The starting design was a 64-residue helical minibinder that had no settled way of sitting on its target, a RICIN domain-containing protein from Actinoplanes.

The target sequence, possibly a single domain of that protein: MVPPAADRVGRILGVGGLCLDLNGAVAVDDNHIQVFTCNDTAAQRWTVAADGTLRVMGKCAVAADDGTVRITGCDGRPAAQWRAGGNGTLLQLATGDCLTDPGSGTRSGTGVRIEDCSGAERQRWQLP

The starting binder: MSEEEFNEFKYAALQTLSLLYVRAEARGRPEKAEAFRRAIRDAGGSRDPEDVRRIMREAREVAR

Predicted complex (target, then binder):
């Protein structure tokens, strides 16, 4: 797994063509990350940063203890470190788990989770 | 309520809560802003329309 050499900005597409989305476009700490119908808003414009963070609207995606993914300030915590795998996985480094759409691309508005990496399509993402 | 109807309802609720949050901060009301922040978190995480309705009722009381 190789971190990106430079930031990449754009959409992150999951299975079924849904976009990774900051819920309601609300950049308030502890808000949830979900998949949603692609809409070209700032809530769906991600920076896959060279420092290993995933950023949206000035916040960092973080794995929470309950298995959800939320936003926080970008403060360098291990739960905010992500790595792109060669086959489309997004690995959360603190847990060794993979970013997952539990609805398998069938439900706009589904909160994403971290789950054991299985190779399933619901754990595959297209990065910018 | 259909999944699409719920998603639209929740999205609208979150936008309303966001406006309440921004206004509370602009008015220097940190207790209200914290209540709206929690409402955003809780509504965003809910898959039950009745939870979102309850959250909105409580937020409207705080906004009074």
């Amino acid at each position: 797994m190789v971190p990106p050499a430079a930031d990449r900005v754009g959409r992150i597409l999951g299975v079924g063509g849904l976009c990774l989305d900051l819920n309601g476009a609300v950049a308030v700490d502890d808000n949830h990350i979900q998949v949603f119908t692609c809409n070209d808003t700032a809530a769906q414009r991600w920076t896959v940063a060279a420092d290993g963070t995933l950023r949206v609207m000035g916040k960092c995606a973080v794995a929470a203890d309950d298995g959800t993914v939320r936003i926080t300030g970008c403060d360098g915590r291990p739960a905010a470190q992500w790595r792109a795998g060669g086959n489309g996985t997004l690995l959360q480094l603190a847990t060794g788990d993979c970013l997952t759409d539990p609805g398998s691309g069938t439900r706009s508005g589904t909160g994403v989770r971290i789950e054991d990496c299985s190779g399933a399509e619901r754990q595959r993402w297209q990065l910018p | 309520m259909s999944e699409e109807e719920f998603n639209e309802f929740k999205y609208a609720a979150l936008q309303t809560l966001s406006l309440l949050y921004v206004r509370a901060e602009a008015r220097g009301r940190p207790e209200k802003a914290e209540a709206f922040r929690r409402a955003i978190r809780d509504a965003g995480g809910s898959r039950d329309p009745e939870d979102v309705r309850r959250i909105m009722r409580e937020a409207r009381e705080v906004a009074r």

Nothing was tested at the bench, so every structure and every effect on binding described here is a model's prediction. Each mutant was built on the best design so far, called the incumbent, and all replacements were made in the binder.

The first mutant carried Y21L, exchanging an aromatic ring in helix 1 for a smaller aliphatic side chain. With the binder's placement uncertain, Y21 had no identifiable partner. As a variant of the incumbent, Y21L was predicted to be a weaker binder. It found no reliable placement either, so no contact could explain the decline, and the starting design was kept.

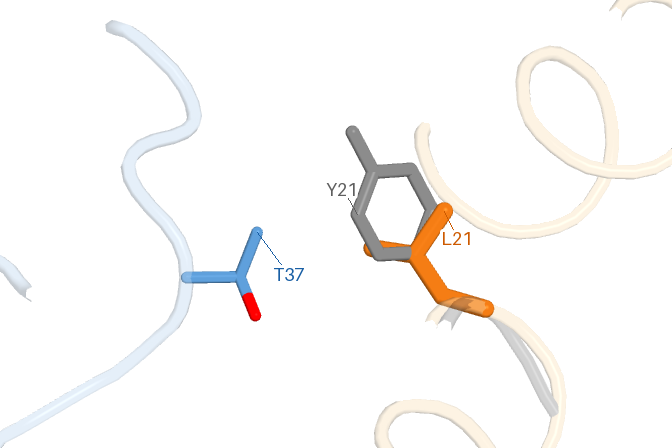
Y21L near target T37, with the old binder laid onto the new pose, the old side chain in gray, the new one in orange and the target residue in blue. Dashes in these pictures mark polar contacts in a single prediction; only those that persist from model to model count as bonds in the text.

Y11E put a carboxylate in place of another helix 1 tyrosine whose contacts were unknown. According to the model, it likely diminished binding. The complex remained poorly defined. Losing a broad ring that buries readily might have mattered, but that was an inference from general chemistry alone.

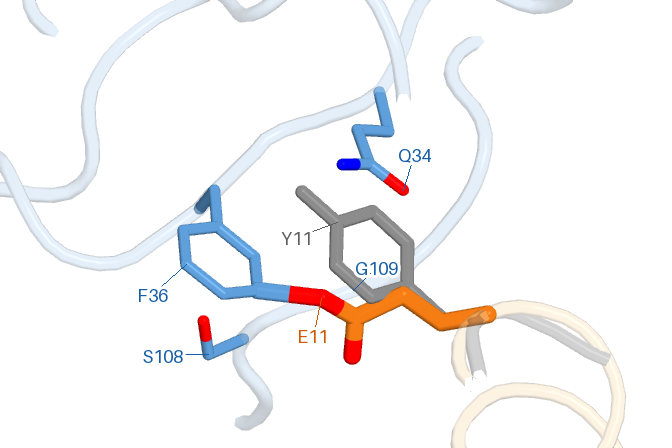
Y11E with target Q34, F36, S108 and G109, the old binder overlaid on the new pose.

Q15A and S18L together made two polar positions in helix 1 nonpolar. Neither original residue had an established contact. Engineered into the incumbent, the pair loosened predicted binding. The added hydrophobic surface did not settle the binder anywhere, and the effects of the two replacements could not be separated.

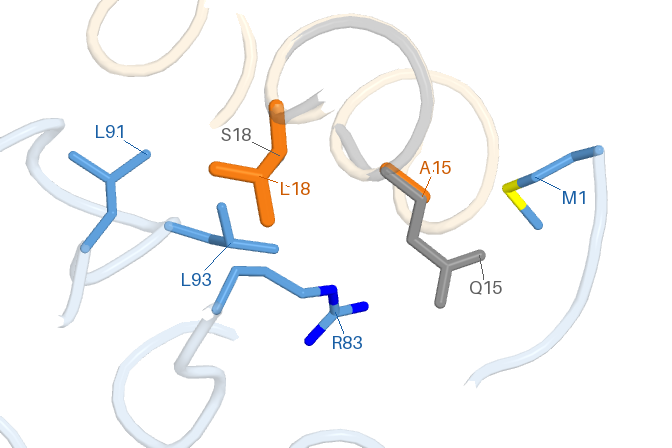
S18L and Q15A with target M1, R83, L91 and L93, the old binder overlaid on the new pose.

In helix 2, I40E swapped a branched hydrocarbon, also without a known partner, for an acid. This binder was computed to be a weaker hit than the incumbent. Glutamate is costly to bury, which may have played a part, although the mutant's placement was too uncertain to tell.

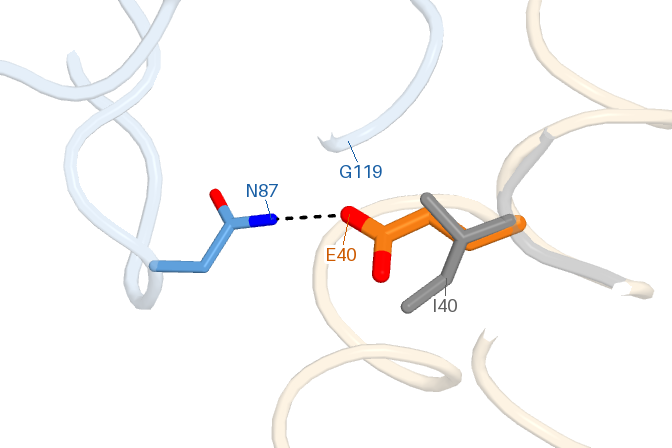
I40E with target N87 and G119, the old binder overlaid on the new pose.

S18D introduced a short acidic side chain into helix 1, where the serine had no assignable contact. Following this replacement, the modelled complex showed improved binding, and the mutant became the incumbent. The binder now took up a defined position, with D18 resting against V26 in a target loop. Valine offers a carboxylate neither an opposite charge nor a side-chain hydrogen bond, so this contact did not readily explain the gain.

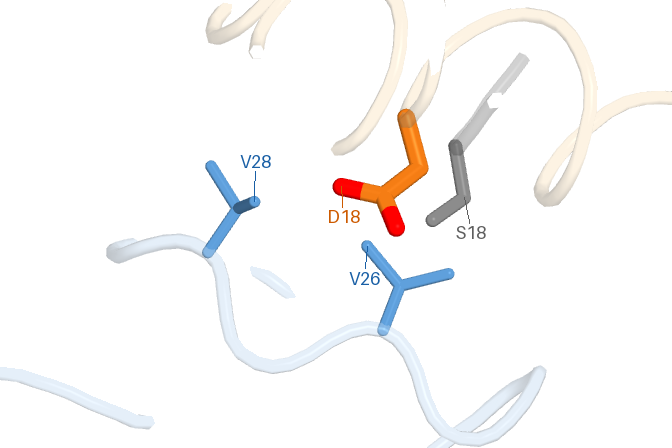
S18D beside target V26 and V28.

Q15I and R37T changed both helices at once. Binder Q15 had hydrogen-bonded to the backbone of target G24, while binder R37 had lain against target V28 and formed a salt bridge with target D30. The predicted verdict was a severely impaired binder, and the defined placement was lost. Isoleucine has no side-chain group for hydrogen bonding, and threonine is short and uncharged, so either replacement could have removed an important anchor.

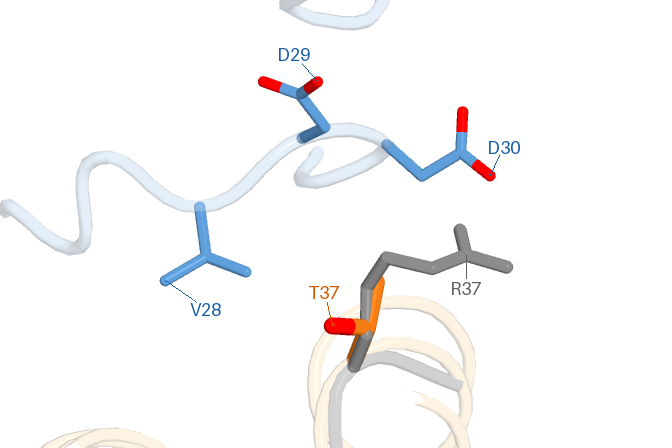
R37T near target V28, D29 and D30, with the mutant laid onto the earlier pose.

G44L added a bulky side chain to helix 2 at a point where the binder's backbone had hydrogen-bonded to target N23. This variant was expected to be a far weaker binder than the incumbent. It could no longer be placed reliably. A backbone hydrogen bond requires close approach, and glycine probably allowed a closeness that leucine obstructed.

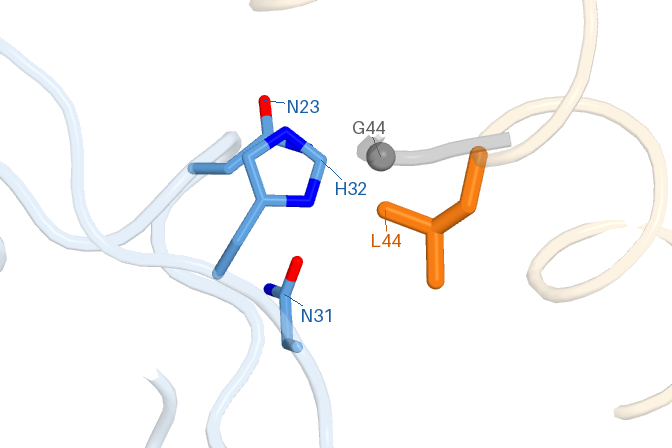
G44L beside target N23, N31 and H32.

Y21M and R37S altered two binder residues that had both leaned on target V28, with the arginine also pairing with target D30. Judging by the model, the combination likely diminished binding greatly. No dependable contacts remained. Reduced cover for the valine and loss of the charge pair were both plausible causes, and this mutant could not distinguish them.

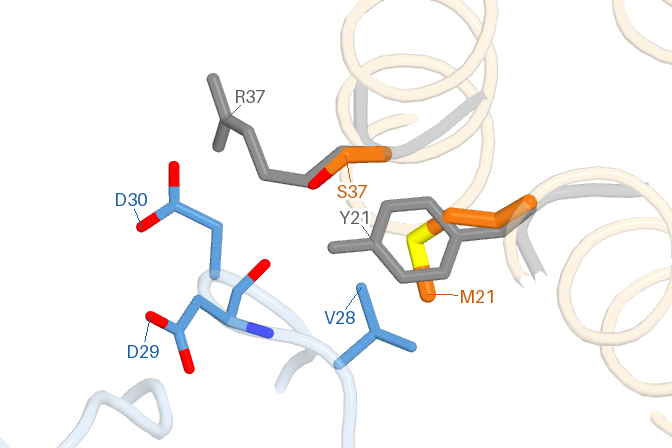
R37S and Y21M near target V28, D29 and D30, with the mutant laid onto the earlier pose.

R37K and G44A came together in helix 2, where R37 had engaged target V28 and D30 and the G44 backbone had bonded to target N23. Built into the incumbent, they sharply loosened computed binding, leaving the binder without a clear position. Lysine keeps the positive charge but lacks arginine's flat guanidinium group, and alanine adds a methyl where space may have been scarce. Whichever mattered more, chemical similarity had not been enough to preserve the interface.

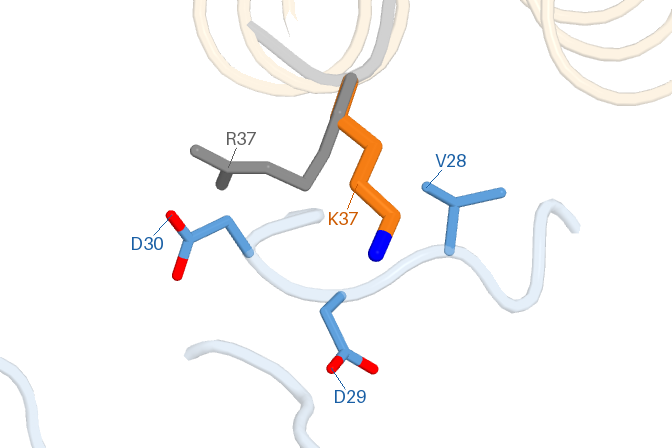
R37K near target V28, D29 and D30, with the mutant laid onto the earlier pose.

E3D shortened an acidic side chain near the start of helix 1 by one methylene. The glutamate had touched target R107 and hydrogen-bonded to the backbone of target S108. The binder with E3D was a far stronger predicted hit and became the incumbent, carrying S18D with it. D3 stayed against R107 and formed a salt bridge with it, while the S108 bond was given up. Since the charge was unchanged, the likely cause was geometry, with the shorter side chain presenting its carboxylate where the arginine could use it.

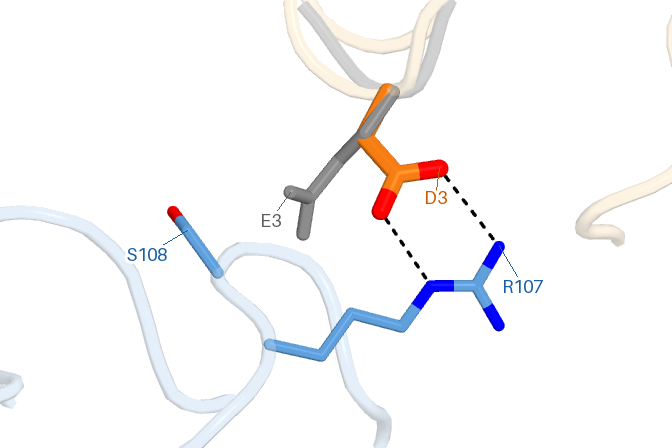
E3D beside target R107 and S108.

L20F in helix 1 was paired with E34D in helix 2. Neither original residue had made lasting contact with the target. After these replacements, the complex showed improved binding in the model, and both were carried forward. F20 and D34 made no persistent contact either, so the interface offered no explanation. An effect on the binder's own helix packing was conceivable, but neither replacement could be credited individually.

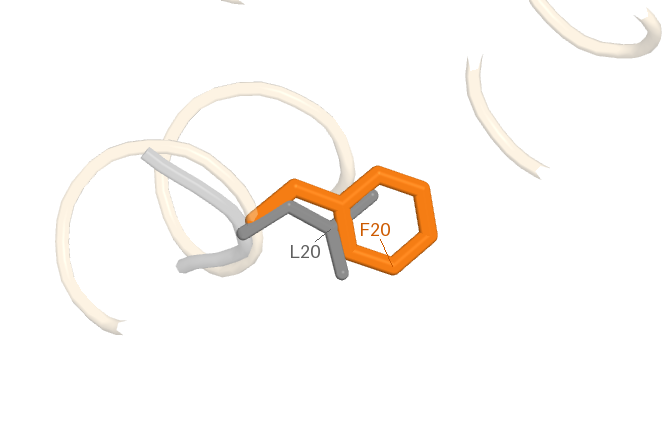
L20F, with no target residue near enough to be drawn.

D18A and R47Y each removed a charge. Binder D18 had rested on target V26. Binder R47, in a loop, had hydrogen-bonded to the backbone of target G109 while lying close to the similarly charged target R107. The computed verdict was an improved binder, which became the incumbent. A18 kept the V26 contact, and Y47 lay against R107 and hydrogen-bonded to the backbone of target G111. Elsewhere, binder L14 lost its contact with target G24. Tyrosine may have turned repulsion into useful packing, and alanine may have suited the nonpolar valine, though their separate contributions were unknown.

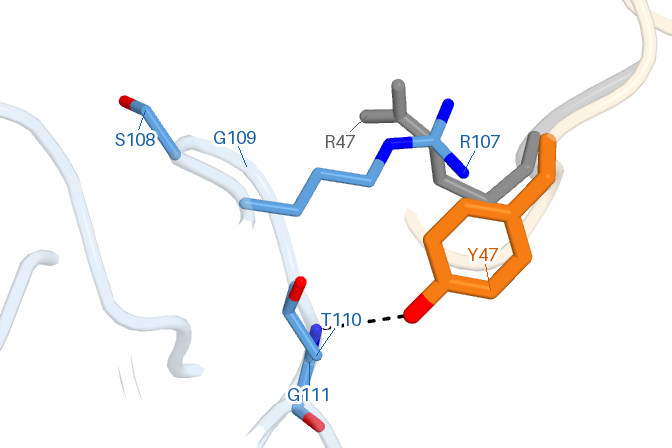
R47Y beside target R107, S108, G109, T110 and G111.

R41S was combined with G44L in helix 2. Binder R41 had contacted target D30 and R70, despite sharing the latter's charge, and its backbone had hydrogen-bonded to target H32. Binder G44 had maintained its bond to target N23. As a variant of the incumbent, this was predicted to be a much weaker binder, with no trustworthy placement. G44L alone had been very damaging in an earlier incumbent and might account for the whole loss, so little could be concluded about R41S.

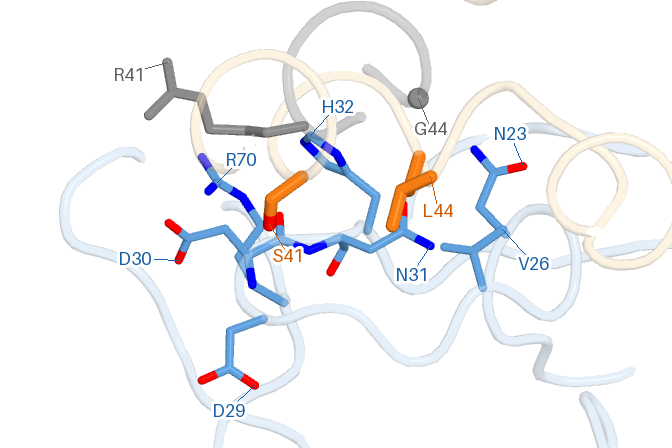
R41S and G44L near target N23, D30, H32 and R70, with the mutant laid onto the earlier pose.

Y11A removed a ring that had covered target G24, and I40Q put an amide where isoleucine had nestled among target V26, V28 and N31. On the model's evidence, the pair likely reduced binding by a wide margin. The binder's position became uncertain again. A target glycine leaves its backbone open to a flat ring, and valines suit a hydrocarbon neighbor, so lost packing at either site could have been responsible.

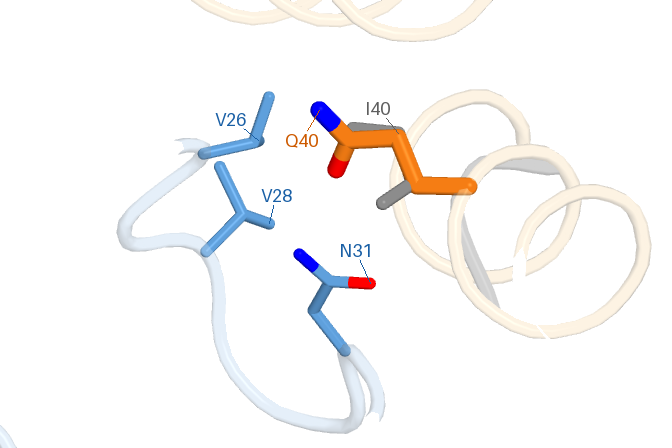
I40Q near target V26, V28 and N31, with the mutant laid onto the earlier pose.

Q15L and R41M installed nonpolar side chains of broadly similar size to the originals. Q15 had bonded to the backbone of target G24, and R41 had met target D30, H32 and R70. Introduced into the incumbent, the replacements greatly loosened modelled binding, and no well-defined complex emerged. Any relief of repulsion from R70 was apparently outweighed, perhaps by losing the glutamine's hydrogen bond or the arginine's contact with acidic D30.

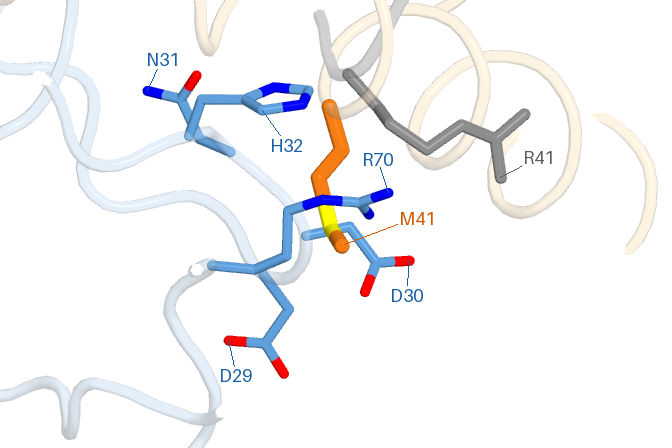
R41M near target D29, D30, N31, H32 and R70, with the mutant laid onto the earlier pose.

L14Y enlarged a helix 1 residue that had sat against target N23. Following this replacement, the complex showed severely impaired predicted binding, and the incumbent stood. The tyrosine's contacts could not be established. Because N23 also hydrogen-bonded to the backbone of binder G44, a long, rigid ring may have crowded a spot where both helices approached the target.

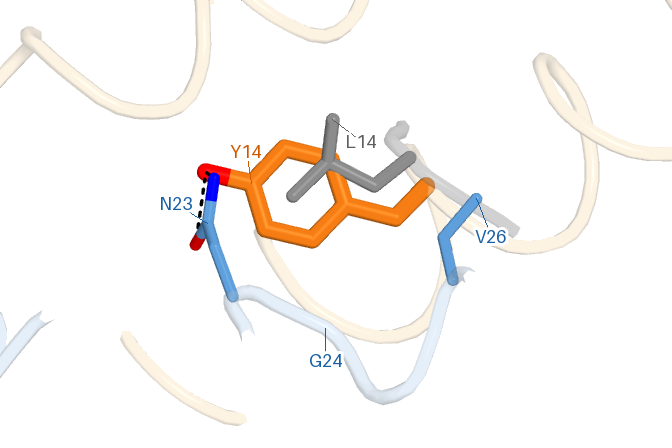
L14Y beside target N23, G24 and V26.

The best design overall was therefore the incumbent produced by D18A and R47Y. It differed from the start by E3D, S18A, L20F, E34D and R47Y, had a confidently modelled interface, and was predicted to bind far better.

Its sequence: MSDEEFNEFKYAALQTLALFYVRAEARGRPEKADAFRRAIRDAGGSYDPEDVRRIMREAREVAR

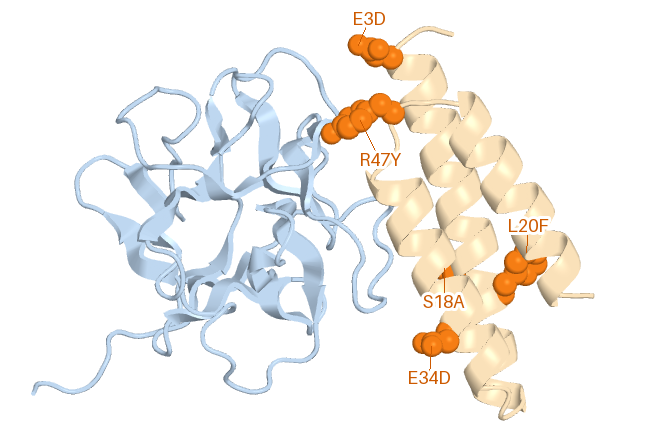
The whole final complex, with the target in pale blue, the binder in pale orange and the side chains that differ from the start as orange spheres.

Taken together, the predictions favored a binder that engaged two stretches of the target. Along target R107 to G111, they favored a short acid at binder position 3 to pair with R107, the clearest gain from a single replacement. Tyrosine at binder position 47 appeared preferable to another positive charge, although it was tested only alongside D18A. Binder N7 touched target F36 and bonded to the S108 backbone, but was never varied.

Along the target loop from N23 to H32, the favored binder placed L14 against N23, the Y11 ring and the Q15 amide at G24, a compact residue at position 18 against V26, and Y21 and hydrophobic I40 around V28. Binder R37 supplied the salt bridge to target D30, with binder R41 alongside, and G44 let helix 2 come close. Much of that evidence came from paired replacements, so the firmest warnings were against bulk at position 44 and tyrosine at position 14. More tentatively, the predictions disfavored making Q15 nonpolar, making I40 polar, removing the rings of Y11 and Y21, or exchanging R37 even for lysine.